Our target is a HicA-family toxin from Chloroflexota, the toxic half of a toxin–antitoxin addiction module. The site of interest is a largely helical face near its C-terminal end, together with neighbouring loops, and the binder is a nanobody. Nothing here comes from experiment: the structures and the effects on binding are all computed predictions.

The target sequence, which may be just one domain of the protein, is: MTQKMPSLKPSEIIRALEKAGYRVVRHTGSHAILWKEGITRPIPVPVHPGELKRDLLSKIFKEAGFTEDQFLLFL

The starting nanobody, numbered sequentially rather than by an antibody scheme, is: QVQLVESGGGLVQAGGSLRLSCAASGSTFSKNPFGWYRQAPGKQRELVAAITPNGIQGYADSVKGRFTISRDNAKNTVYLQMNSLKPGDTAVYYCNLFKEEGGFFVIYWGQGTQVTVSS

At the outset, the nanobody's framework residues Tyr37 and Leu47 meet the target around Asp69 and Gln70. CDR2 covers the target's Ala20 and Phe74, while CDR1 and CDR3 converge on its Gly65 and Phe66. Each variant changes the nanobody and is compared with the incumbent, the best design so far.

We begin with Gly58 to Ala, in CDR2, which the model finds less likely to bind. Glycine only grazes the target's Leu73 and Phe74, whereas the added methyl packs against them. But the binder's Asn54 loses its hydrogen bond to the target's Lys19 backbone, so filling this space may displace the loop. We keep the starting design.

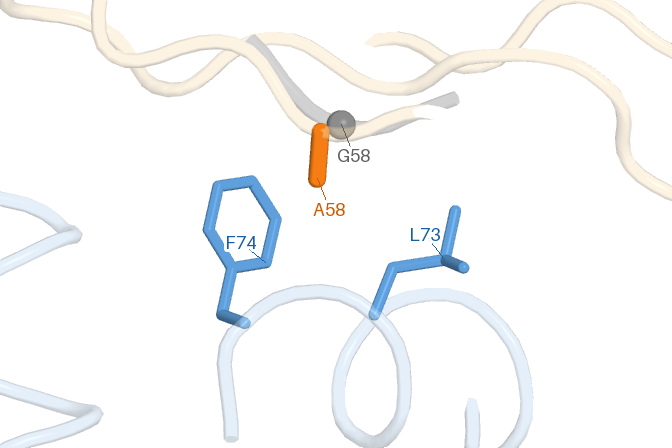
Gly58 to Ala beside the target's Leu73 and Phe74, with the old residue in gray, the new in orange and the target's residues in blue. Throughout, dashed lines are the polar contacts of just the one model drawn; the text follows the consensus of the predictions, so the two can differ.

The next variant combines Thr52 to Pro, Ile56 to Asp and Phe98 to Ile. By the model it is far less likely to bind, and no reliable pose emerges. All three original residues pack against the target, Thr52 and Ile56 sharing its Phe74. Proline could distort CDR2, and aspartate brings charge to a greasy surface, but we cannot separate the effects.

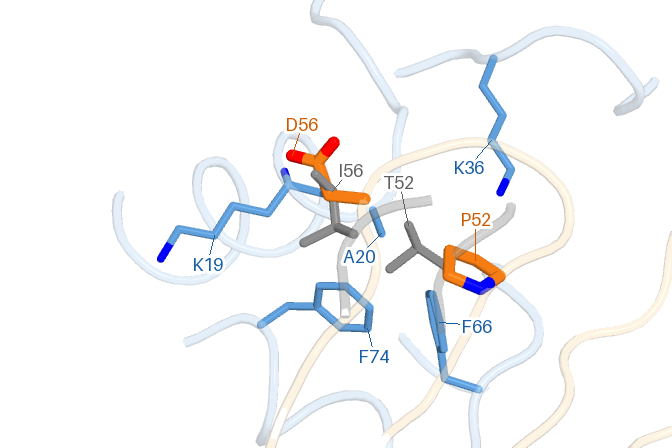
Thr52 to Pro and Ile56 to Asp near the target's Lys19, Ala20, Phe66 and Phe74.

With Ile56 to Val and Glu100 to Tyr, the predicted likelihood of binding is about the same. Valine, one carbon shorter, still reaches the target's Phe74, and neither residue at CDR3 position 100 makes a steady contact in this design. The incumbent stays.

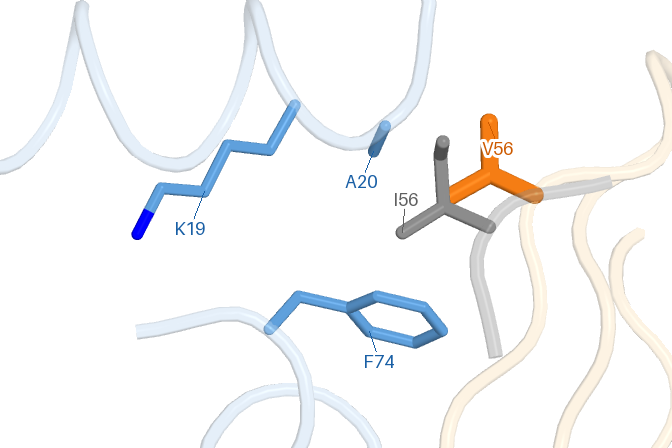
Ile56 to Val, with the target's Lys19, Ala20 and Phe74.

Now take Tyr59 to Leu, Asn96 to Asp and Phe98 to Tyr. This variant is less likely to bind, by the model. The changed positions keep their contacts, but the binder's Tyr37 loses its hydrogen bond to the target's Gln70. Placing an acid at 96 may disturb that polar network, though any of the changes could be responsible.

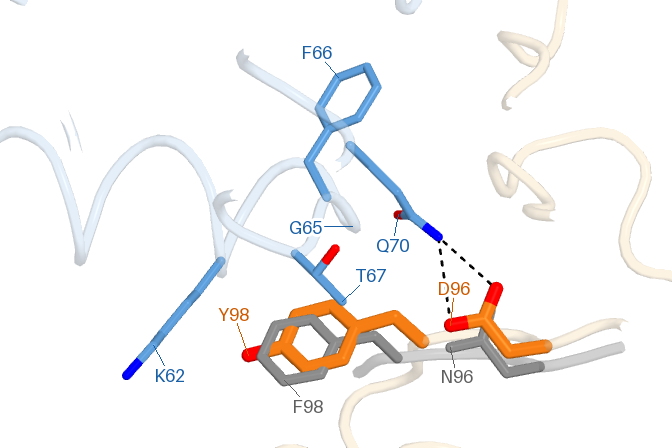
Phe98 to Tyr and Asn96 to Asp, facing the target's Lys62, Gly65, Phe66, Thr67 and Gln70.

Pro33 to His in CDR1, with Pro53 to Ser in CDR2, gives a variant the model rates more likely to bind. Histidine keeps proline's packing on the target's Gly65 and Phe66 and adds a hydrogen bond to its Ala64 backbone. Serine bonds to the target's Lys36, which proline hardly reached. These gains apparently outweigh the hydrogen bonds lost by the binder's Lys31 and Asn54, and both changes go forward.

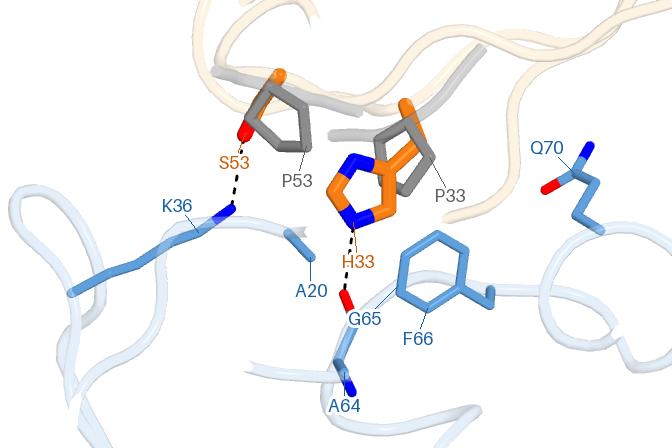
Pro33 to His and Pro53 to Ser among the target's Ala20, Lys36, Ala64, Gly65 and Phe66.

On that new incumbent come Lys31 to Leu, Gln57 to Glu and Phe98 to Leu. The result is more likely to bind, according to the model, though the contacts do not say why. Position 31 still rests on the target's Gly38, position 57 remains peripheral, and Leu98 gives up the target's Phe66. Removing a positive charge near the target's Lys36 might help. We carry all three forward.

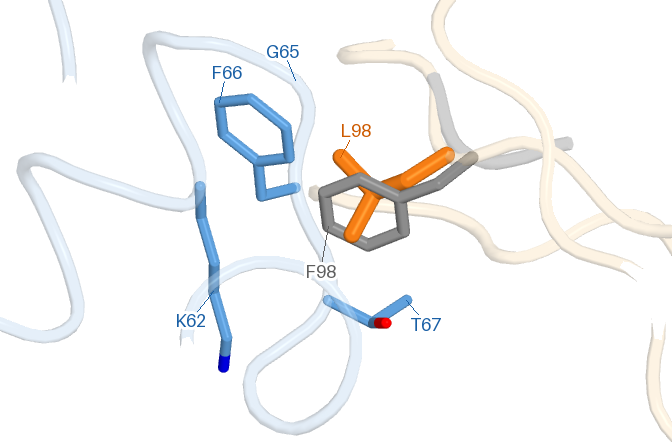
Phe98 to Leu against the target's Lys62, Gly65, Phe66 and Thr67.

Ala50 to Leu, at the base of CDR2, makes binding far less likely in the model. Alanine already packs on the target's Gln70 and Phe74, and leucine extends to Phe66 as well. Meanwhile the binder's Asn54 comes off the target's Ala20, and Leu98 off its Thr67. The larger side chain probably acts as a wedge.

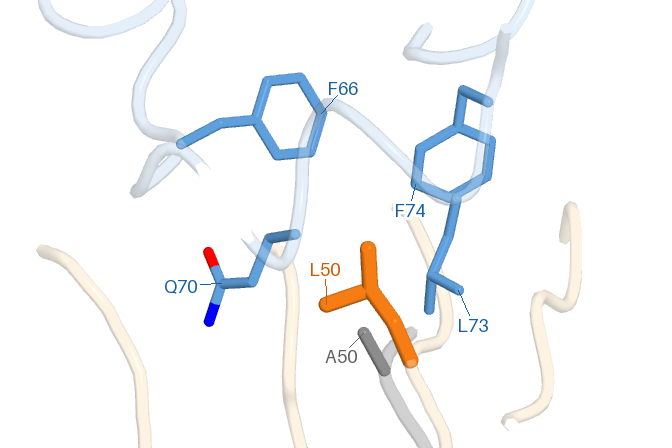
Ala50 to Leu, with the target's Phe66, Gln70, Leu73 and Phe74.

Next come Ile51 to Phe, Thr52 to Ile and Gly58 to Val, all in CDR2. The variant is far less likely to bind, and the model cannot place it with confidence. Each original residue lies on or near the target's Phe74, so enlarging them together plausibly crowds that ring.

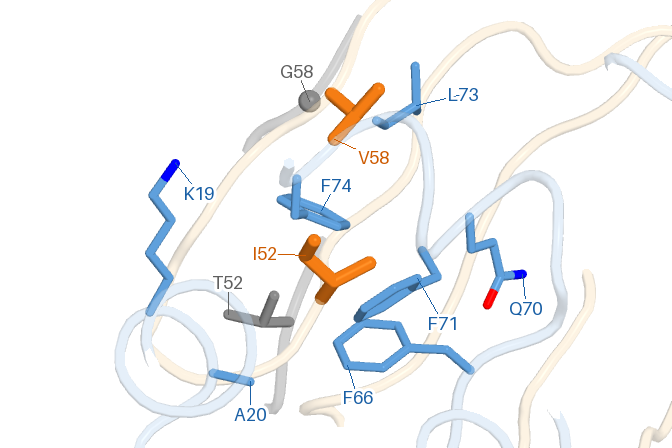
Thr52 to Ile and Gly58 to Val, laid onto the earlier design's pose near the target's Ala20, Phe66, Leu73 and Phe74.

For His33 to Arg with Thr52 to Leu, the model again says far less likely to bind. The nanobody adopts a different pose. Arginine bonds to the backbone of the target's Leu72 and Leu75 instead of Ala64, and leucine leaves the Ala20, Phe66 and Phe74 patch for the target's Asp69, Leu72 and Leu73. Perhaps the longer side chains cannot fit the original arrangement.

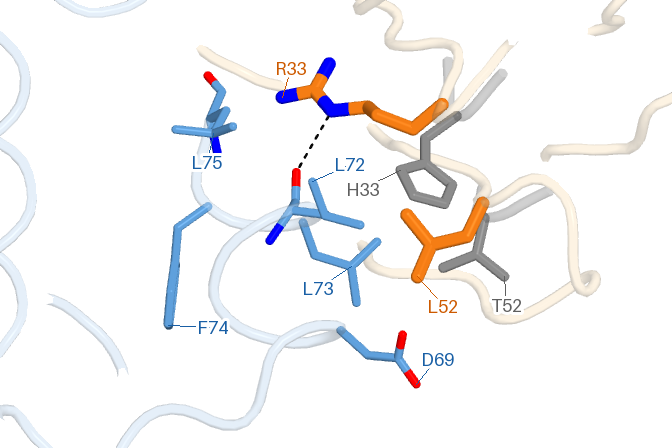
His33 to Arg and Thr52 to Leu, with the old binder laid onto the new pose beside the target's Asp69, Leu72, Leu73 and Leu75.

Gly35 to Leu, Ser53 to Phe and Gly58 to Phe together are far less likely to bind, by the model, and yield no dependable pose. The glycines sit close to the target's Gln70, Leu73 and Phe74, where there may be little room. Phenylalanine at 53 also removes the hydroxyl that bonded to the target's Lys36.

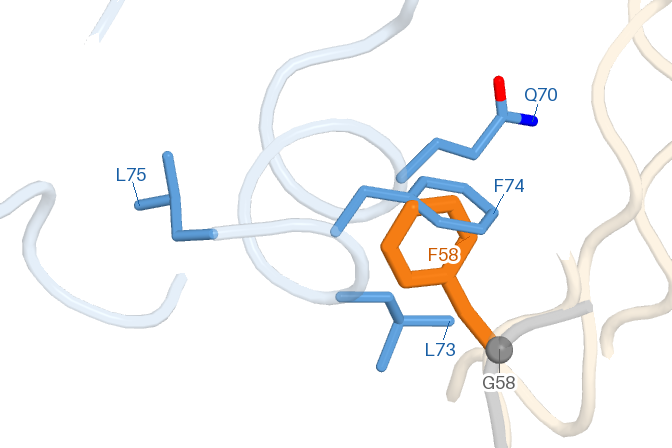
Gly58 to Phe, laid onto the earlier design's pose near the target's Gln70, Leu73, Phe74 and Leu75.

Ile107 to Leu, in CDR3, leaves the variant about as likely to bind as the incumbent, by the model. Either isomer packs on the target's Thr67, while the binder's Leu98 trades that threonine for Phe66. Isoleucine stays.

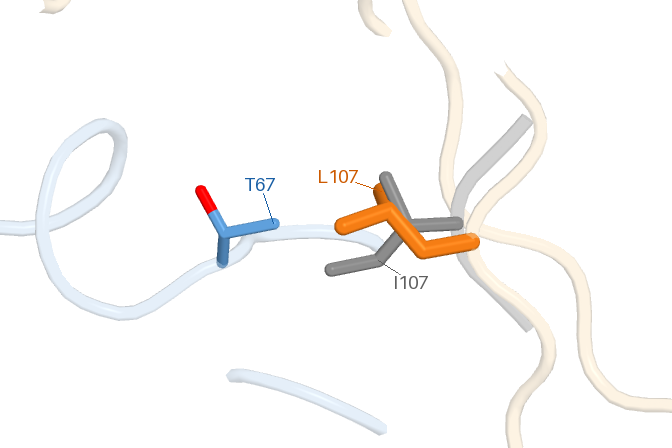
Ile107 to Leu beside the target's Thr67.

Changing Asn54 to Val, in CDR2, makes the nanobody more likely to bind in the model. Asparagine was packing on the target's Ala20 and bonding to its Lys19 backbone; valine settles on Gly21 instead. The binder's Thr52 takes over the Lys19 bond, His33 reaches Ala20, and Leu31 gains a backbone bond to the target's Lys36. Valine seems to let its neighbours seat better, and this becomes the incumbent.

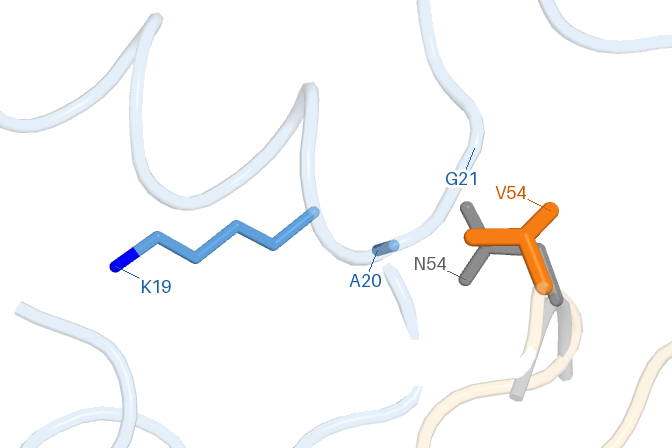
Asn54 to Val along the target's Lys19, Ala20 and Gly21.

With Leu31 to Tyr, in CDR1, the model judges binding far less likely. Tyrosine packs on the target's Glu37 and Gly38 but loses the backbone bond to Lys36. Farther away, the incumbent's salt bridge from Glu100 to the target's Arg41 breaks, and the binder's Phe105 leaves the target's Lys62. The ring appears to shift the whole fit.

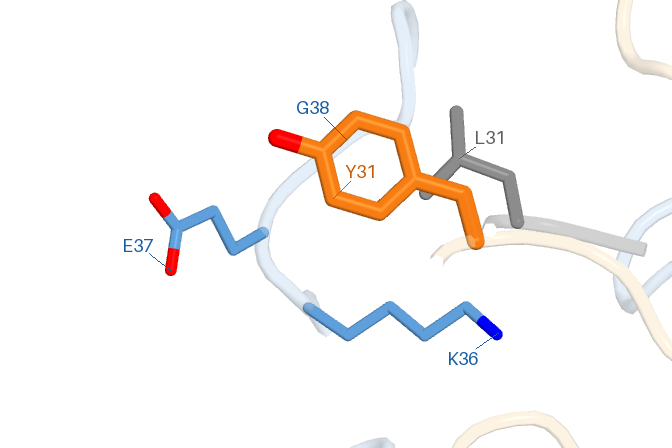
Leu31 to Tyr at the target's Lys36, Glu37 and Gly38.

Ala50 to Leu returns, now alongside Val54, and the variant is far less likely to bind, by the model. Leucine adds the target's Phe66 and Gln70 to alanine's contact with Phe74. However, the binder's Leu31 and His33 lose their bonds to the target's Lys36 and Ala64. As before, extra packing here comes with disruption elsewhere.

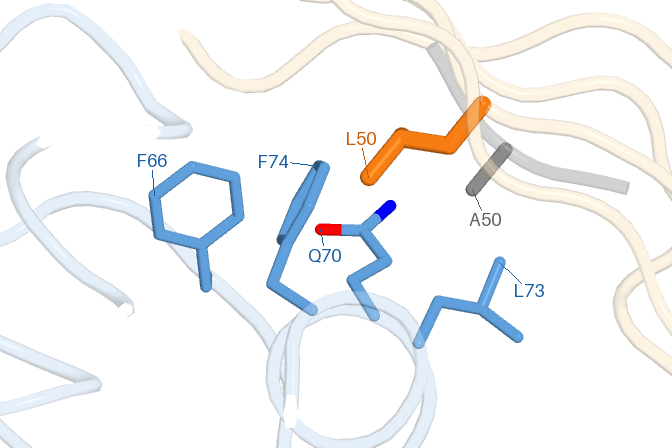
Ala50 to Leu in the Val54 design, with the target's Phe66, Gln70, Leu73 and Phe74.

Ala50 to His, Thr52 to Leu and Phe105 to Tyr give a variant that the model finds far less likely to bind and cannot dock convincingly. Leucine lacks the threonine hydroxyl that could bond to the target's Lys19 backbone, and histidine adds bulk beside its Phe74. We cannot isolate the effect at 105, where phenylalanine lay on the target's Lys62 and Glu63.

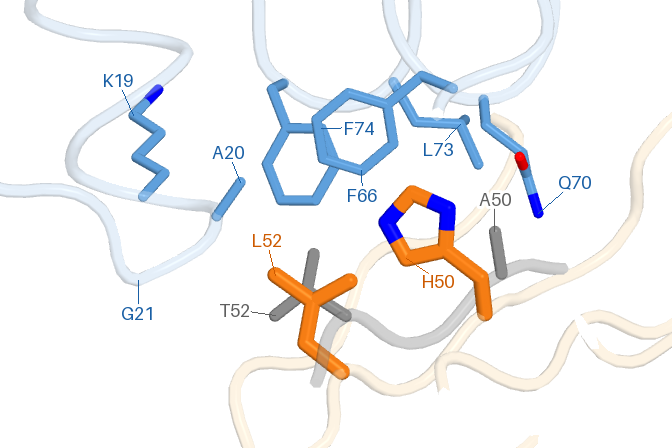
Thr52 to Leu and Ala50 to His near the target's Lys19, Ala20, Phe66, Gln70 and Phe74.

His33 to Thr, on its own, is far less likely to bind in the model's estimate. Histidine spans the target's Ala20, Gly65 and Phe66 while bonding to the Ala64 backbone. Threonine, presumably too short, merely brushes Gly65 and Gln70, and the salt bridge to the target's Arg41 also disappears.

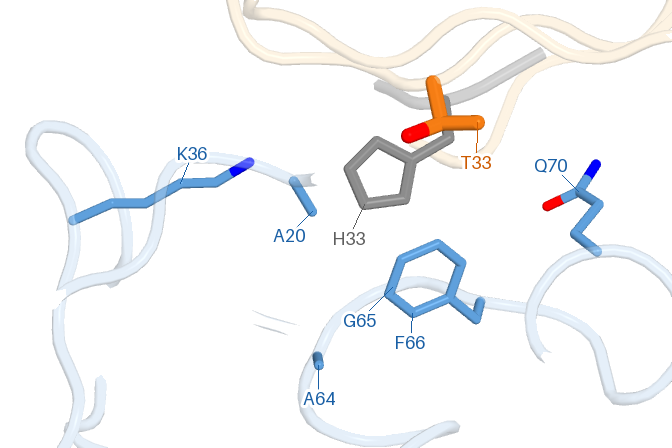
His33 to Thr among the target's Ala20, Ala64, Gly65, Phe66 and Gln70.

Then we have Glu57 to Arg, Tyr59 to Phe and Leu98 to Ala: far less likely to bind, by the model. Positions 57 and 59 remain marginal, while alanine keeps the target's Gly65 but falls short of Thr67. The binder's Glu100 and Phe105 lose the target's Arg41 and Lys62, respectively. Shrinking 98 may unsettle CDR3, although the charge reversal could contribute.

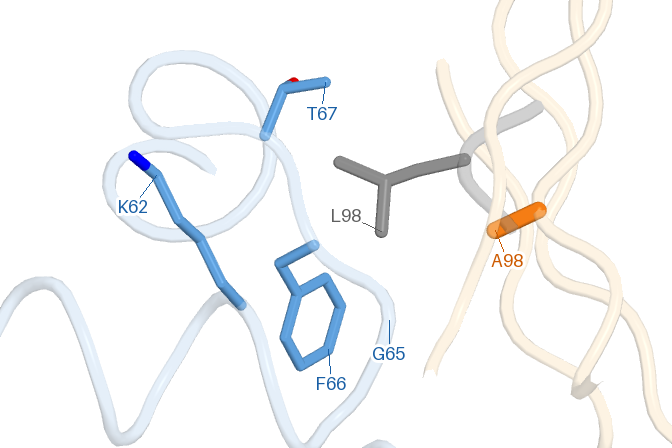
Leu98 to Ala, facing the target's Lys62, Gly65, Phe66 and Thr67.

The best design overall is therefore the Val54 variant, which also carries Leu31, His33, Ser53, Glu57 and Leu98. By the model it is far more likely to bind than the starting nanobody, and its interface is predicted with confidence.

Its sequence is: QVQLVESGGGLVQAGGSLRLSCAASGSTFSLNHFGWYRQAPGKQRELVAAITSVGIEGYADSVKGRFTISRDNAKNTVYLQMNSLKPGDTAVYYCNLLKEEGGFFVIYWGQGTQVTVSS

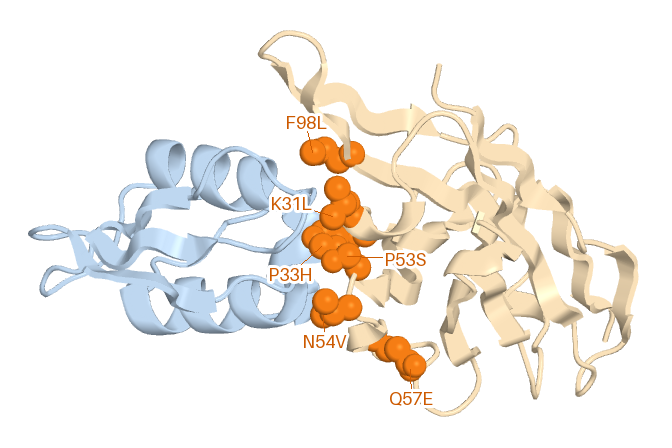
The final complex, with the target in pale blue, the binder in pale orange and side chains that differ from the start as orange spheres.

So what does this target want? The predictions favor compact side chains around its Phe66, Leu73 and Phe74: alanine at binder position 50, glycine at 58, threonine at 52, and isoleucine or valine at 56. They favor histidine at 33 to reach the target's Ala64 backbone, and valine at 54 against its Gly21. Ser53 near the target's Lys36 and leucines at 31 and 98 belong to the preferred design, though each arrived with other changes.

The binder's Tyr37 and Asn96 supply hydrogen bonds around the target's Gln70, with Leu47 packing alongside. In CDR3, Glu100 pairs with the target's Arg41, Phe105 covers its Lys62 and Glu63, and isoleucine or leucine at 107 meets its Thr67. The predictions argue against added bulk at 50 or 58, tyrosine at 31, a short residue at 33 and, less certainly, replacing Thr52. On this surface, they favor a side chain that leaves its neighbours well seated over one that simply touches more of the target.